Side-chain requirements of a minibinder directed at a Parcubacteria ribosomal subunit interface protein

The target was a ribosomal subunit interface protein from the Parcubacteria group, or possibly one domain of it, and the starting design was a helical minibinder of 64 residues. The starting design could not be placed on the target with confidence, so none of its residues had dependable contacts. All structures and binding effects described here are computed, as no binder was ever made or assayed.

Target sequence: MRITIRQRNFTITPAFRAYMEQKIVRPAERLLASSRDEDLPLFDIEVERTTRHHRKGQVYRVEVNMTIGKKLIRAEATDEDPRSACDLLEEELKREIRSFKTKSRTLVKRGGRKAKSMTRDGGL

Starting design: SPYIDYINRQIAYKLQDKMYDILLENRGKAEKVRKVYEFFLELAKENGLERFYDQFKIIYQAFQ

This is the structural model for those sequences.
Amino acid sequence: MRITIRQRNFTITPAFRAYMEQKIVRPAERLLASSRDEDLPLFDIEVERTTRHHRKGQVYRVEVNMTIGKKLIRAEATDEDPRSACDLLEEELKREIRSFKTKSRTLVKRGGRKAKSMTRDGGL
Amino acid sequence: SPYIDYINRQIAYKLQDKMYDILLENRGKAEKVRKVYEFFLELAKENGLERFYDQFKIIYQAFQ
Repeated sequence: MRITIRQRNFTITPAFRAYMEQKIVRPAERLLASSRDEDLPLFDIEVERTTRHHRKGQVYRVEVNMTIGKKLIRAEATDEDPRSACDLLEEELKREIRSFKTKSRTLVKRGGRKAKSMTRDGGL
Repeated sequence: SPYIDYINRQIAYKLQDKMYDILLENRGKAEKVRKVYEFFLELAKENGLERFYDQFKIIYQAFQ
């Protein structure tokens, strides 16, 4: 699996890198593990300390761009605590992956149900 | 207080950085890795950092 991590105005320690991997990469891998796809996901993660909201101190933005085949799934989150921002990002990314998987499964299931409906009693 | 929350967060991060270094030094020694993790949880408790327990656990999971 390929992971690129970039940082802007923020120093990523080894502990924080491990935190990000456990919160962002591992859950995505688990959700995709039932796939026998030839395409492996690529993760491009950016962590940024922003200065836009000076009244509240520092705000951290974490963003992931996950590529699998020709599909791009993007999520981002912000928080005053960079580890909490990763927690929020995990939930958003999982939601996006589930939505992606559901659309694929619905297409296959809809085709199968239609075929069965046509061969069974003709009714629905 | 926002100031105390910020200080506690910085302390928790320093403890997590230290725990990670020690866990890495003992990678593959499951009993020692677990004891180090439990030591840092107790240290966090003693310093009123219980709200950060999940963060310590996430880092510990990197060594499972």

Each mutant was built from the best design so far and compared with it. All mutations refer to the binder.

(1) The first mutant combined Q16E in helix 1 with Q55H in helix 3, replacing glutamines that had no known partners. It ranked lower than the starting design. The mutant could not be reliably placed either, so no contact explained the effect of adding a carboxylate and an imidazole ring.

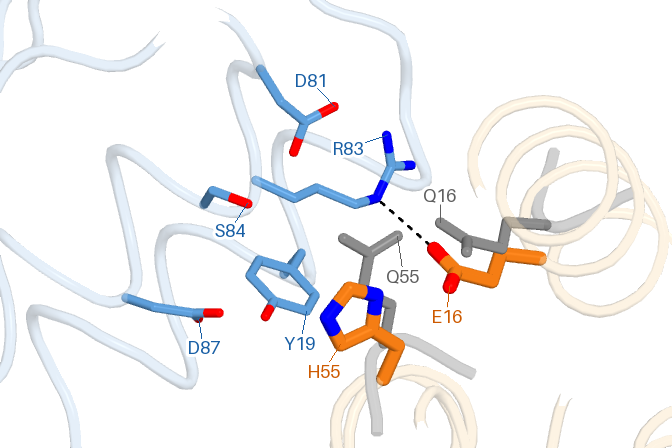
Q16E and Q55H near target Tyr19, Asp81 and Arg83, with old side chains in gray, new ones in orange and target residues in blue. Each close-up shows one of several predicted models, with close polar atoms joined by dashes; the text follows the consensus of the predictions, so the two can differ.

(2) R9S and Y13F removed a positive charge and a phenolic hydroxyl from helix 1, at positions whose contacts were likewise unknown. The predicted effect was negative. The binding mode remained uncertain, and the cost could not be assigned to either mutation.

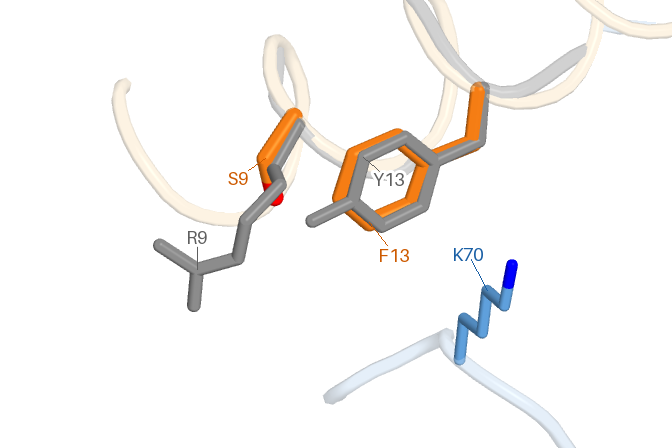
R9S and Y13F with target Lys70, the old binder overlaid on the new pose.

(3) R51K exchanged one basic residue for another in a loop, and I58V shortened a hydrophobic side chain in helix 3; neither original residue had an established contact. The pair was predicted to be advantageous and was carried forward. The binder now adopted a defined pose, with Val58 lying against the target's Tyr19, Gln22 and Lys23, while Lys51 made no lasting contact. Valine may fit more easily than isoleucine against this target helix, although the two mutations were not separated.

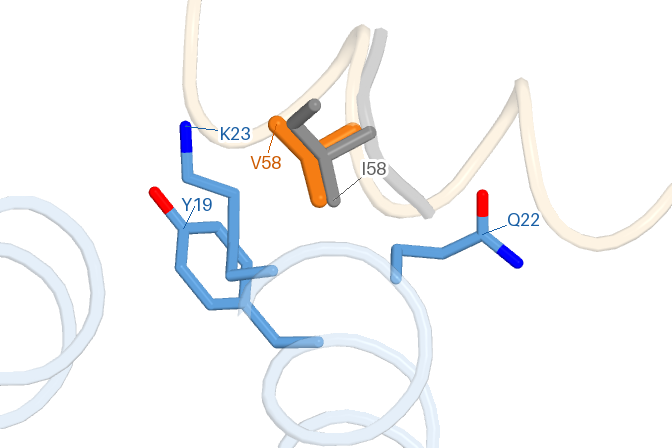
I58V beside target Tyr19, Gln22 and Lys23.

(4) E25A replaced a helix 1 glutamate with no persistent target partner, and I59V trimmed a helix 3 isoleucine that grazed the target's Ala15 and Tyr19. This mutant ranked far lower, and its position on the target became uncertain. Removing a methyl group at the interface may have loosened the packing, but an indirect effect of losing Glu25 was also possible.

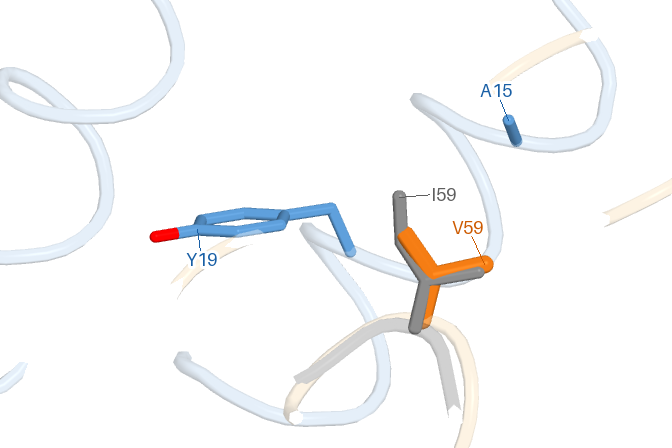
I59V with target Ala15 and Tyr19.

(5) D17E lengthened a helix 1 aspartate that rested against the target's Thr13, hydrogen-bonded to it and formed a salt bridge with the target's Arg83. The mutation was predicted to be highly damaging, and no reliable pose remained. Because the charge was conserved, geometry was the likelier cause: an extra methylene may carry the carboxylate beyond the position that suits Thr13.

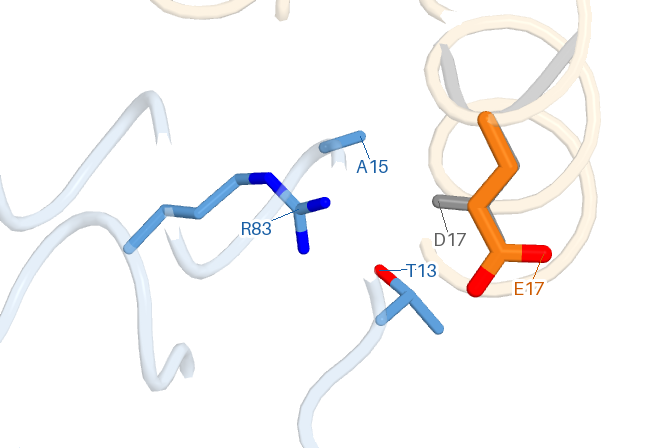
D17E, overlaid on the earlier pose, with target Thr13, Ala15 and Arg83.

(6) D17E was next paired with I59V, altering both the helix 1 link to the target's Thr13 and Arg83 and the light helix 3 contact with its Ala15 and Tyr19. The predicted effect was strongly negative. The binder again lacked a settled position, so shortening residue 59 evidently did not compensate for lengthening residue 17.

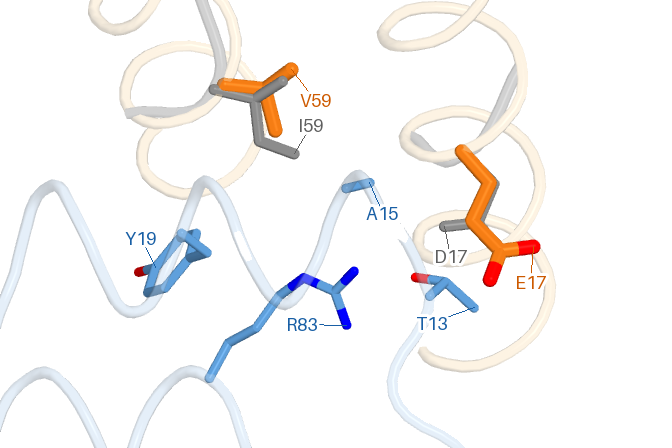
D17E and I59V, overlaid on the earlier pose, with target Thr13, Ala15, Tyr19 and Arg83.

(7) This mutant carried Y20H and Q55F. In helix 1, Tyr20 had covered the target's Pro14, Ala15 and Ala18; in helix 3, Gln55 had lain against the target's Tyr19 and Arg83 and hydrogen-bonded to its Asp81. The combination was predicted to impair binding and left the pose unresolved. Histidine offers less nonpolar surface to a proline and alanine patch, and phenylalanine has no side-chain hydrogen-bond donor, so either could have been responsible.

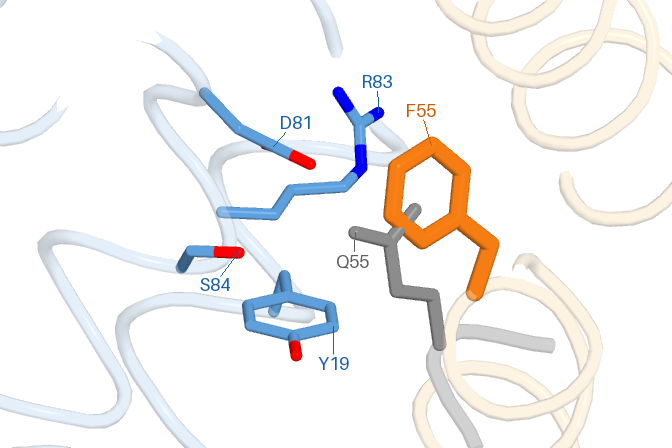
Q55F, overlaid on the earlier pose, with target Tyr19, Asp81, Arg83 and Ser84.

(8) K51R restored the original arginine at a loop position without steady contacts, while Q55D replaced the glutamine that bonded to the target's Asp81 and touched its Tyr19 and Arg83. The mutant ranked much lower and could not be docked with confidence. A short acidic side chain would probably lose the hydrogen bond and repel Asp81, though the reversion at position 51 may have contributed.

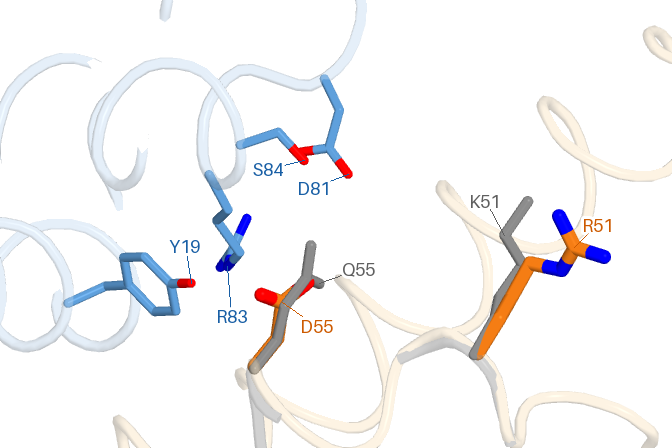
K51R and Q55D, overlaid on the earlier pose, with target Tyr19, Asp81, Arg83 and Ser84.

(9) I59V was then examined alone, removing one methyl group from the side chain that brushed the target's Ala15 and Tyr19. It was predicted to impair binding severely, and the defined pose disappeared. This mutation was therefore enough to account for the result of mutant 4. So light a contact did not readily explain so large a loss; Ile59 may also help to hold the binder's helices in position.

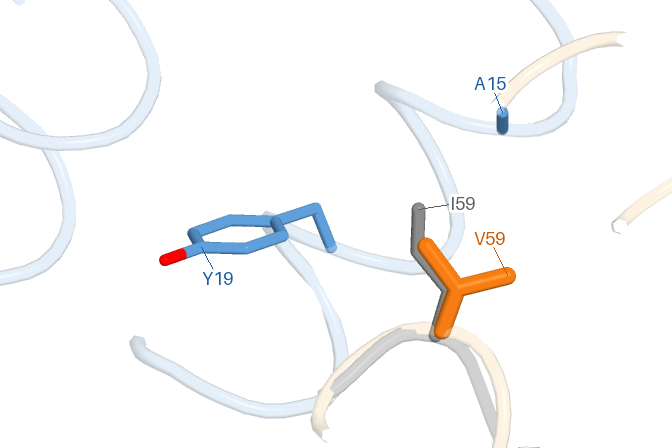
I59V, overlaid on the earlier pose, with target Ala15 and Tyr19.

(10) Y13F and D17M both fell in helix 1. Tyr13 had hydrogen-bonded to the target's Asp81 and leaned on its Pro82 and Arg83, while Asp17 had engaged the target's Thr13 and Arg83. The pair was predicted to be damaging, and no dependable contacts emerged. Both substitutions removed hydrogen-bonding groups, which suggested that nonpolar bulk was a poor substitute at one or both sites.

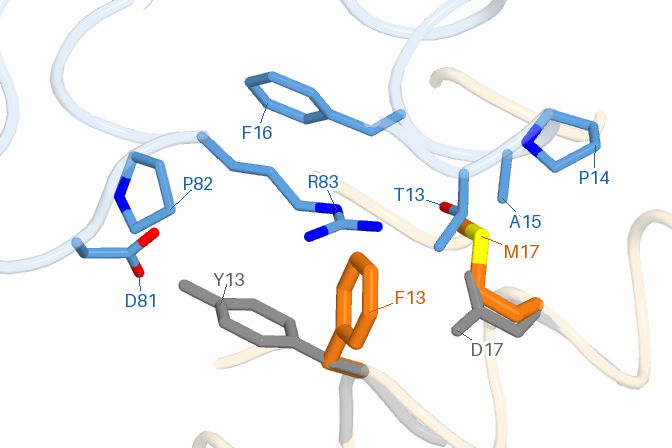
Y13F and D17M, overlaid on the earlier pose, with target Thr13, Asp81, Pro82 and Arg83.

(11) Y13N and Q55Y changed two binder residues, in helices 1 and 3, that each hydrogen-bonded to the target's Asp81 and touched its Arg83. The mutant ranked far below the best design so far, with an indeterminate pose. Both replacements can donate hydrogen bonds, but asparagine is much shorter than tyrosine, and tyrosine is bulkier than glutamine. Reach and shape therefore seemed to matter as well as polarity.

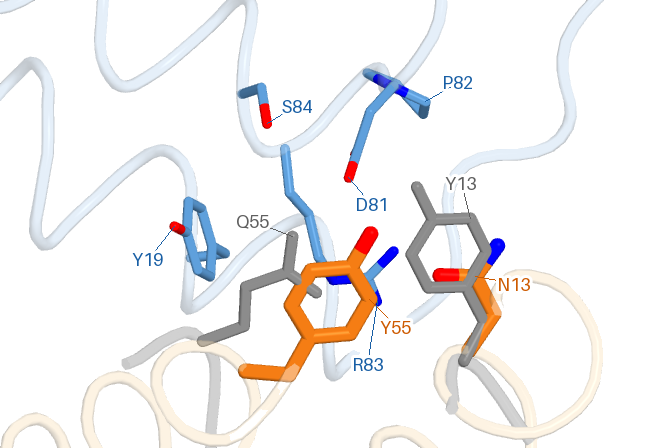
Y13N and Q55Y, overlaid on the earlier pose, with target Tyr19, Asp81, Pro82 and Arg83.

(12) Q55E converted the helix 3 amide that contacted the target's Tyr19, Asp81 and Arg83 into a carboxylate of nearly the same shape. The predicted effect was strongly negative, and the binder was no longer reliably positioned. With size essentially unchanged, the likely cause was the replacement of a hydrogen-bond donor by a negative charge beside Asp81. The nearby target Arg83 apparently could not offset this.

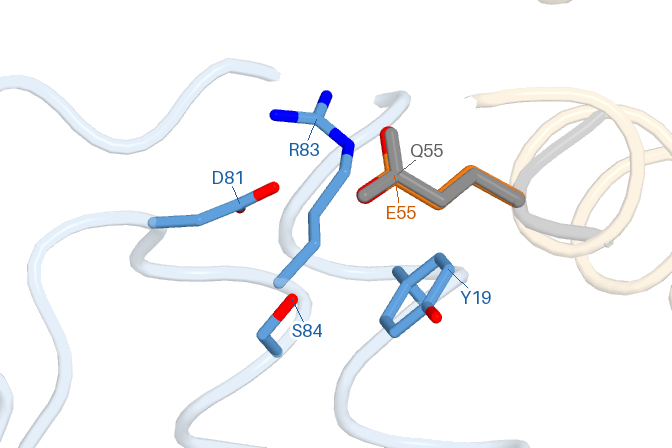
Q55E, overlaid on the earlier pose, with target Tyr19, Asp81, Arg83 and Ser84.

(13) Y20W enlarged the helix 1 ring over the target's Pro14, Ala15 and Ala18, and V58F enlarged the helix 3 residue against its Tyr19, Gln22 and Lys23. Together they were predicted to be very damaging. No trustworthy arrangement was obtained, perhaps because one or both larger rings held the binder away from the target helix.

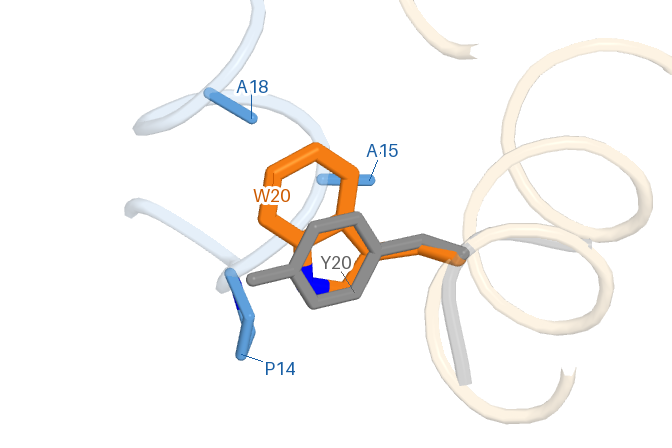
Y20W, overlaid on the earlier pose, with target Pro14, Ala15 and Ala18.

(14) Q55W and V58T altered neighboring turns of helix 3, where Gln55 met the target's Tyr19, Asp81 and Arg83 and Val58 met its Tyr19, Gln22 and Lys23. This mutant ranked much lower, and its pose was uncertain. Tryptophan may have been too large for the glutamine's site, while threonine kept the shape of valine but brought a hydroxyl into a packing contact. Their separate costs were unknown.

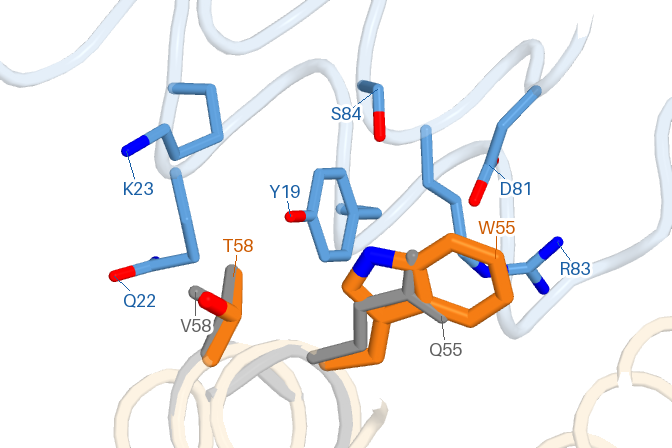
Q55W and V58T, overlaid on the earlier pose, with target Tyr19, Gln22, Lys23, Asp81 and Arg83.

(15) I59L moved the branch point of the helix 3 side chain that lightly touched the target's Ala15 and Tyr19. The mutation was predicted to impair binding, and the pose became unreliable. Leucine retains the volume of isoleucine and valine retains its β-branching, yet neither could replace it, suggesting that the position needs both features.

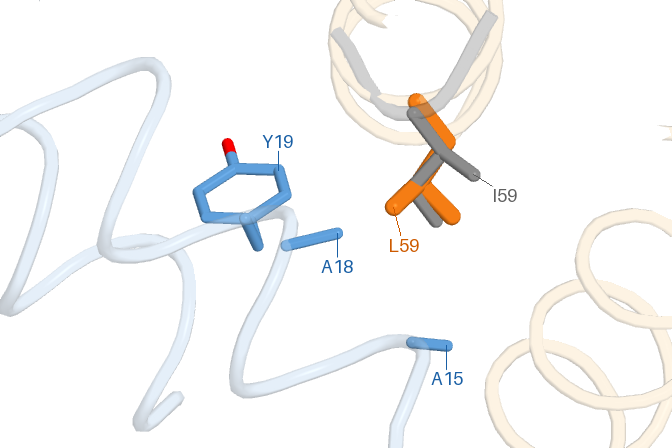
I59L with target Ala15, Ala18 and Tyr19.

(16) D17S replaced the helix 1 aspartate that contacted the target's Thr13 and Arg83, and A62L enlarged a helix 3 alanine lying against the target's Gln22. The predicted effect was negative, with no well-defined binding mode. Serine may have been too short to reproduce the aspartate's interactions, or leucine may have crowded Gln22.

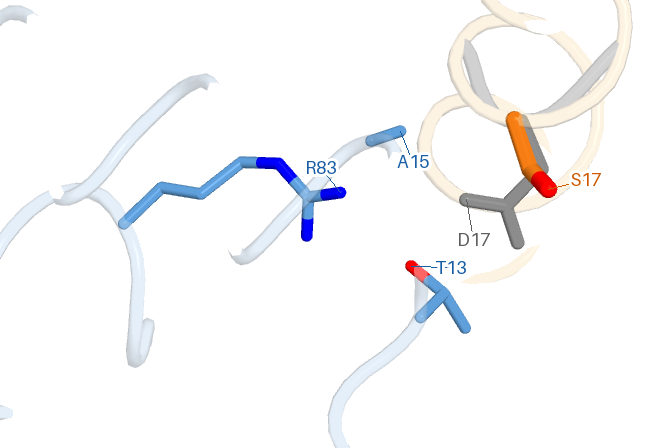
D17S, overlaid on the earlier pose, with target Thr13, Ala15 and Arg83.

(17) I22G removed a helix 1 side chain that had no consistent target contact, and Q61E acidified a helix 3 residue that only skimmed the target's Gln22. The pair was predicted to improve binding greatly, and this mutant became the best design so far. Gly22 remained out of steady contact, and Glu61 still just reached the target's Gln22. The contacts did not explain the gain, nor could it be credited to one mutation. The salt bridge between binder Asp17 and target Arg83 was lost, implying that it was dispensable in this design.

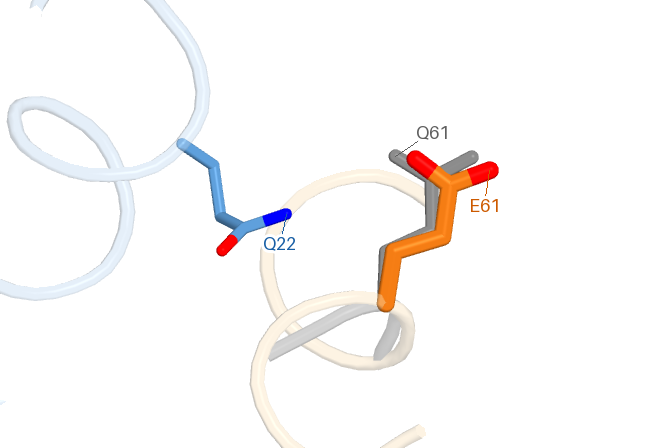
Q61E beside target Gln22.

(18) F52L replaced a loop phenylalanine that made marginal contact with the target's Asp81. The mutant ranked higher and was retained. Leu52 had no lasting contact with the target, so the benefit did not come from a new interaction at this position. The smaller side chain may have let neighboring binder residues settle more favorably around Asp81.

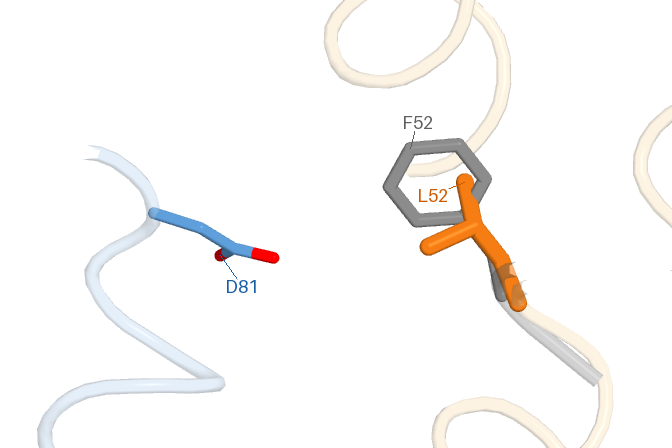
F52L with target Asp81.

(19) R9F replaced a helix 1 arginine that rested against the target's Asp81, and A62I enlarged the helix 3 alanine against the target's Gln22. The combination was predicted to be severely damaging, and the pose was no longer dependable. Phenylalanine removed a positive charge from an acidic neighborhood, while isoleucine, like leucine before it, may have been too bulky at position 62. Neither effect was isolated.

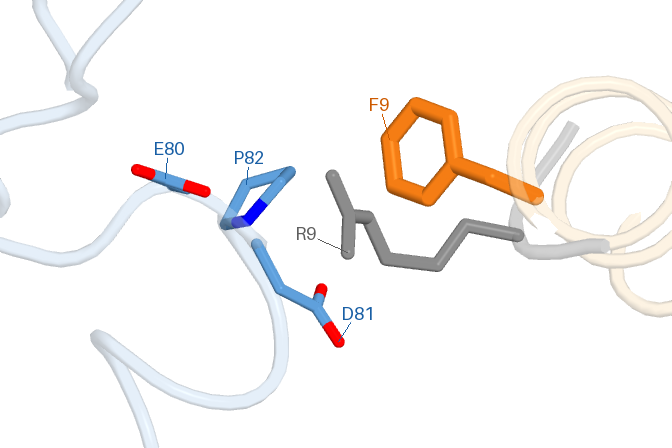
R9F, overlaid on the earlier pose, with target Glu80, Asp81 and Pro82.

The best design overall was mutant 18, which carried I22G, R51K, F52L, I58V and Q61E. It ranked far higher than the starting design, and its interface was predicted with confidence.

Final design: SPYIDYINRQIAYKLQDKMYDGLLENRGKAEKVRKVYEFFLELAKENGLEKLYDQFKVIYEAFQ

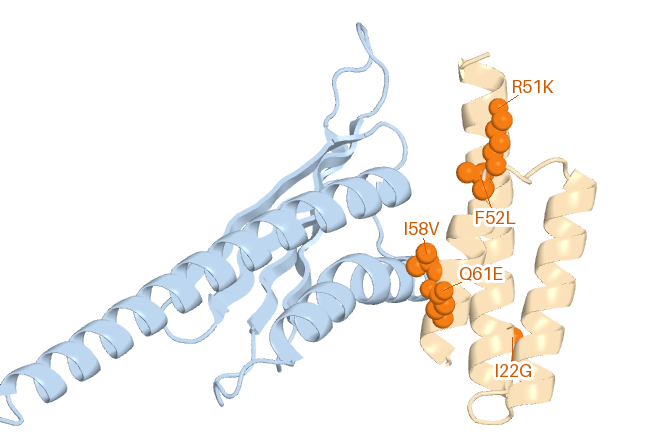
The final complex, with the target in pale blue, the binder in pale orange and the side chains that differ from the start as orange spheres.

The predictions favored a binder whose helices 1 and 3 spanned two parts of the target: the stretch from Thr13 to Lys23 and the stretch from Asp81 to Arg83. At the latter, they favored hydrogen-bonding side chains of suitable reach. Binder Tyr13 and Gln55 both bonded to the target's Asp81, with Arg9 alongside, and binder Gln16 bonded to the target's Arg83. The tyrosine also covered the target's Pro82 and Arg83, and the glutamine at position 55 lay against its Tyr19 and Arg83. The target's Thr13 was served by the short carboxylate of binder Asp17.

Along the target helix, the predictions favored closely fitted, largely nonpolar side chains. These were binder Tyr20 over target Pro14, Ala15 and Ala18; binder Val58 against target Tyr19, Gln22 and Lys23; binder Ile59 against target Tyr19; and the small binder Ala62 against target Gln22. Gly22, Lys51, Leu52 and Glu61 accompanied predicted gains while making little or no contact, so their value may be indirect.

The clearest changes to avoid, each examined alone, were glutamate at position 17 or 55 and valine or leucine at position 59. On the weaker evidence of double mutants, the predictions also disfavored replacing Arg9, Tyr13, Gln16 or Tyr20, placing a ring at position 55, adding bulk or polarity at position 58, and enlarging Ala62.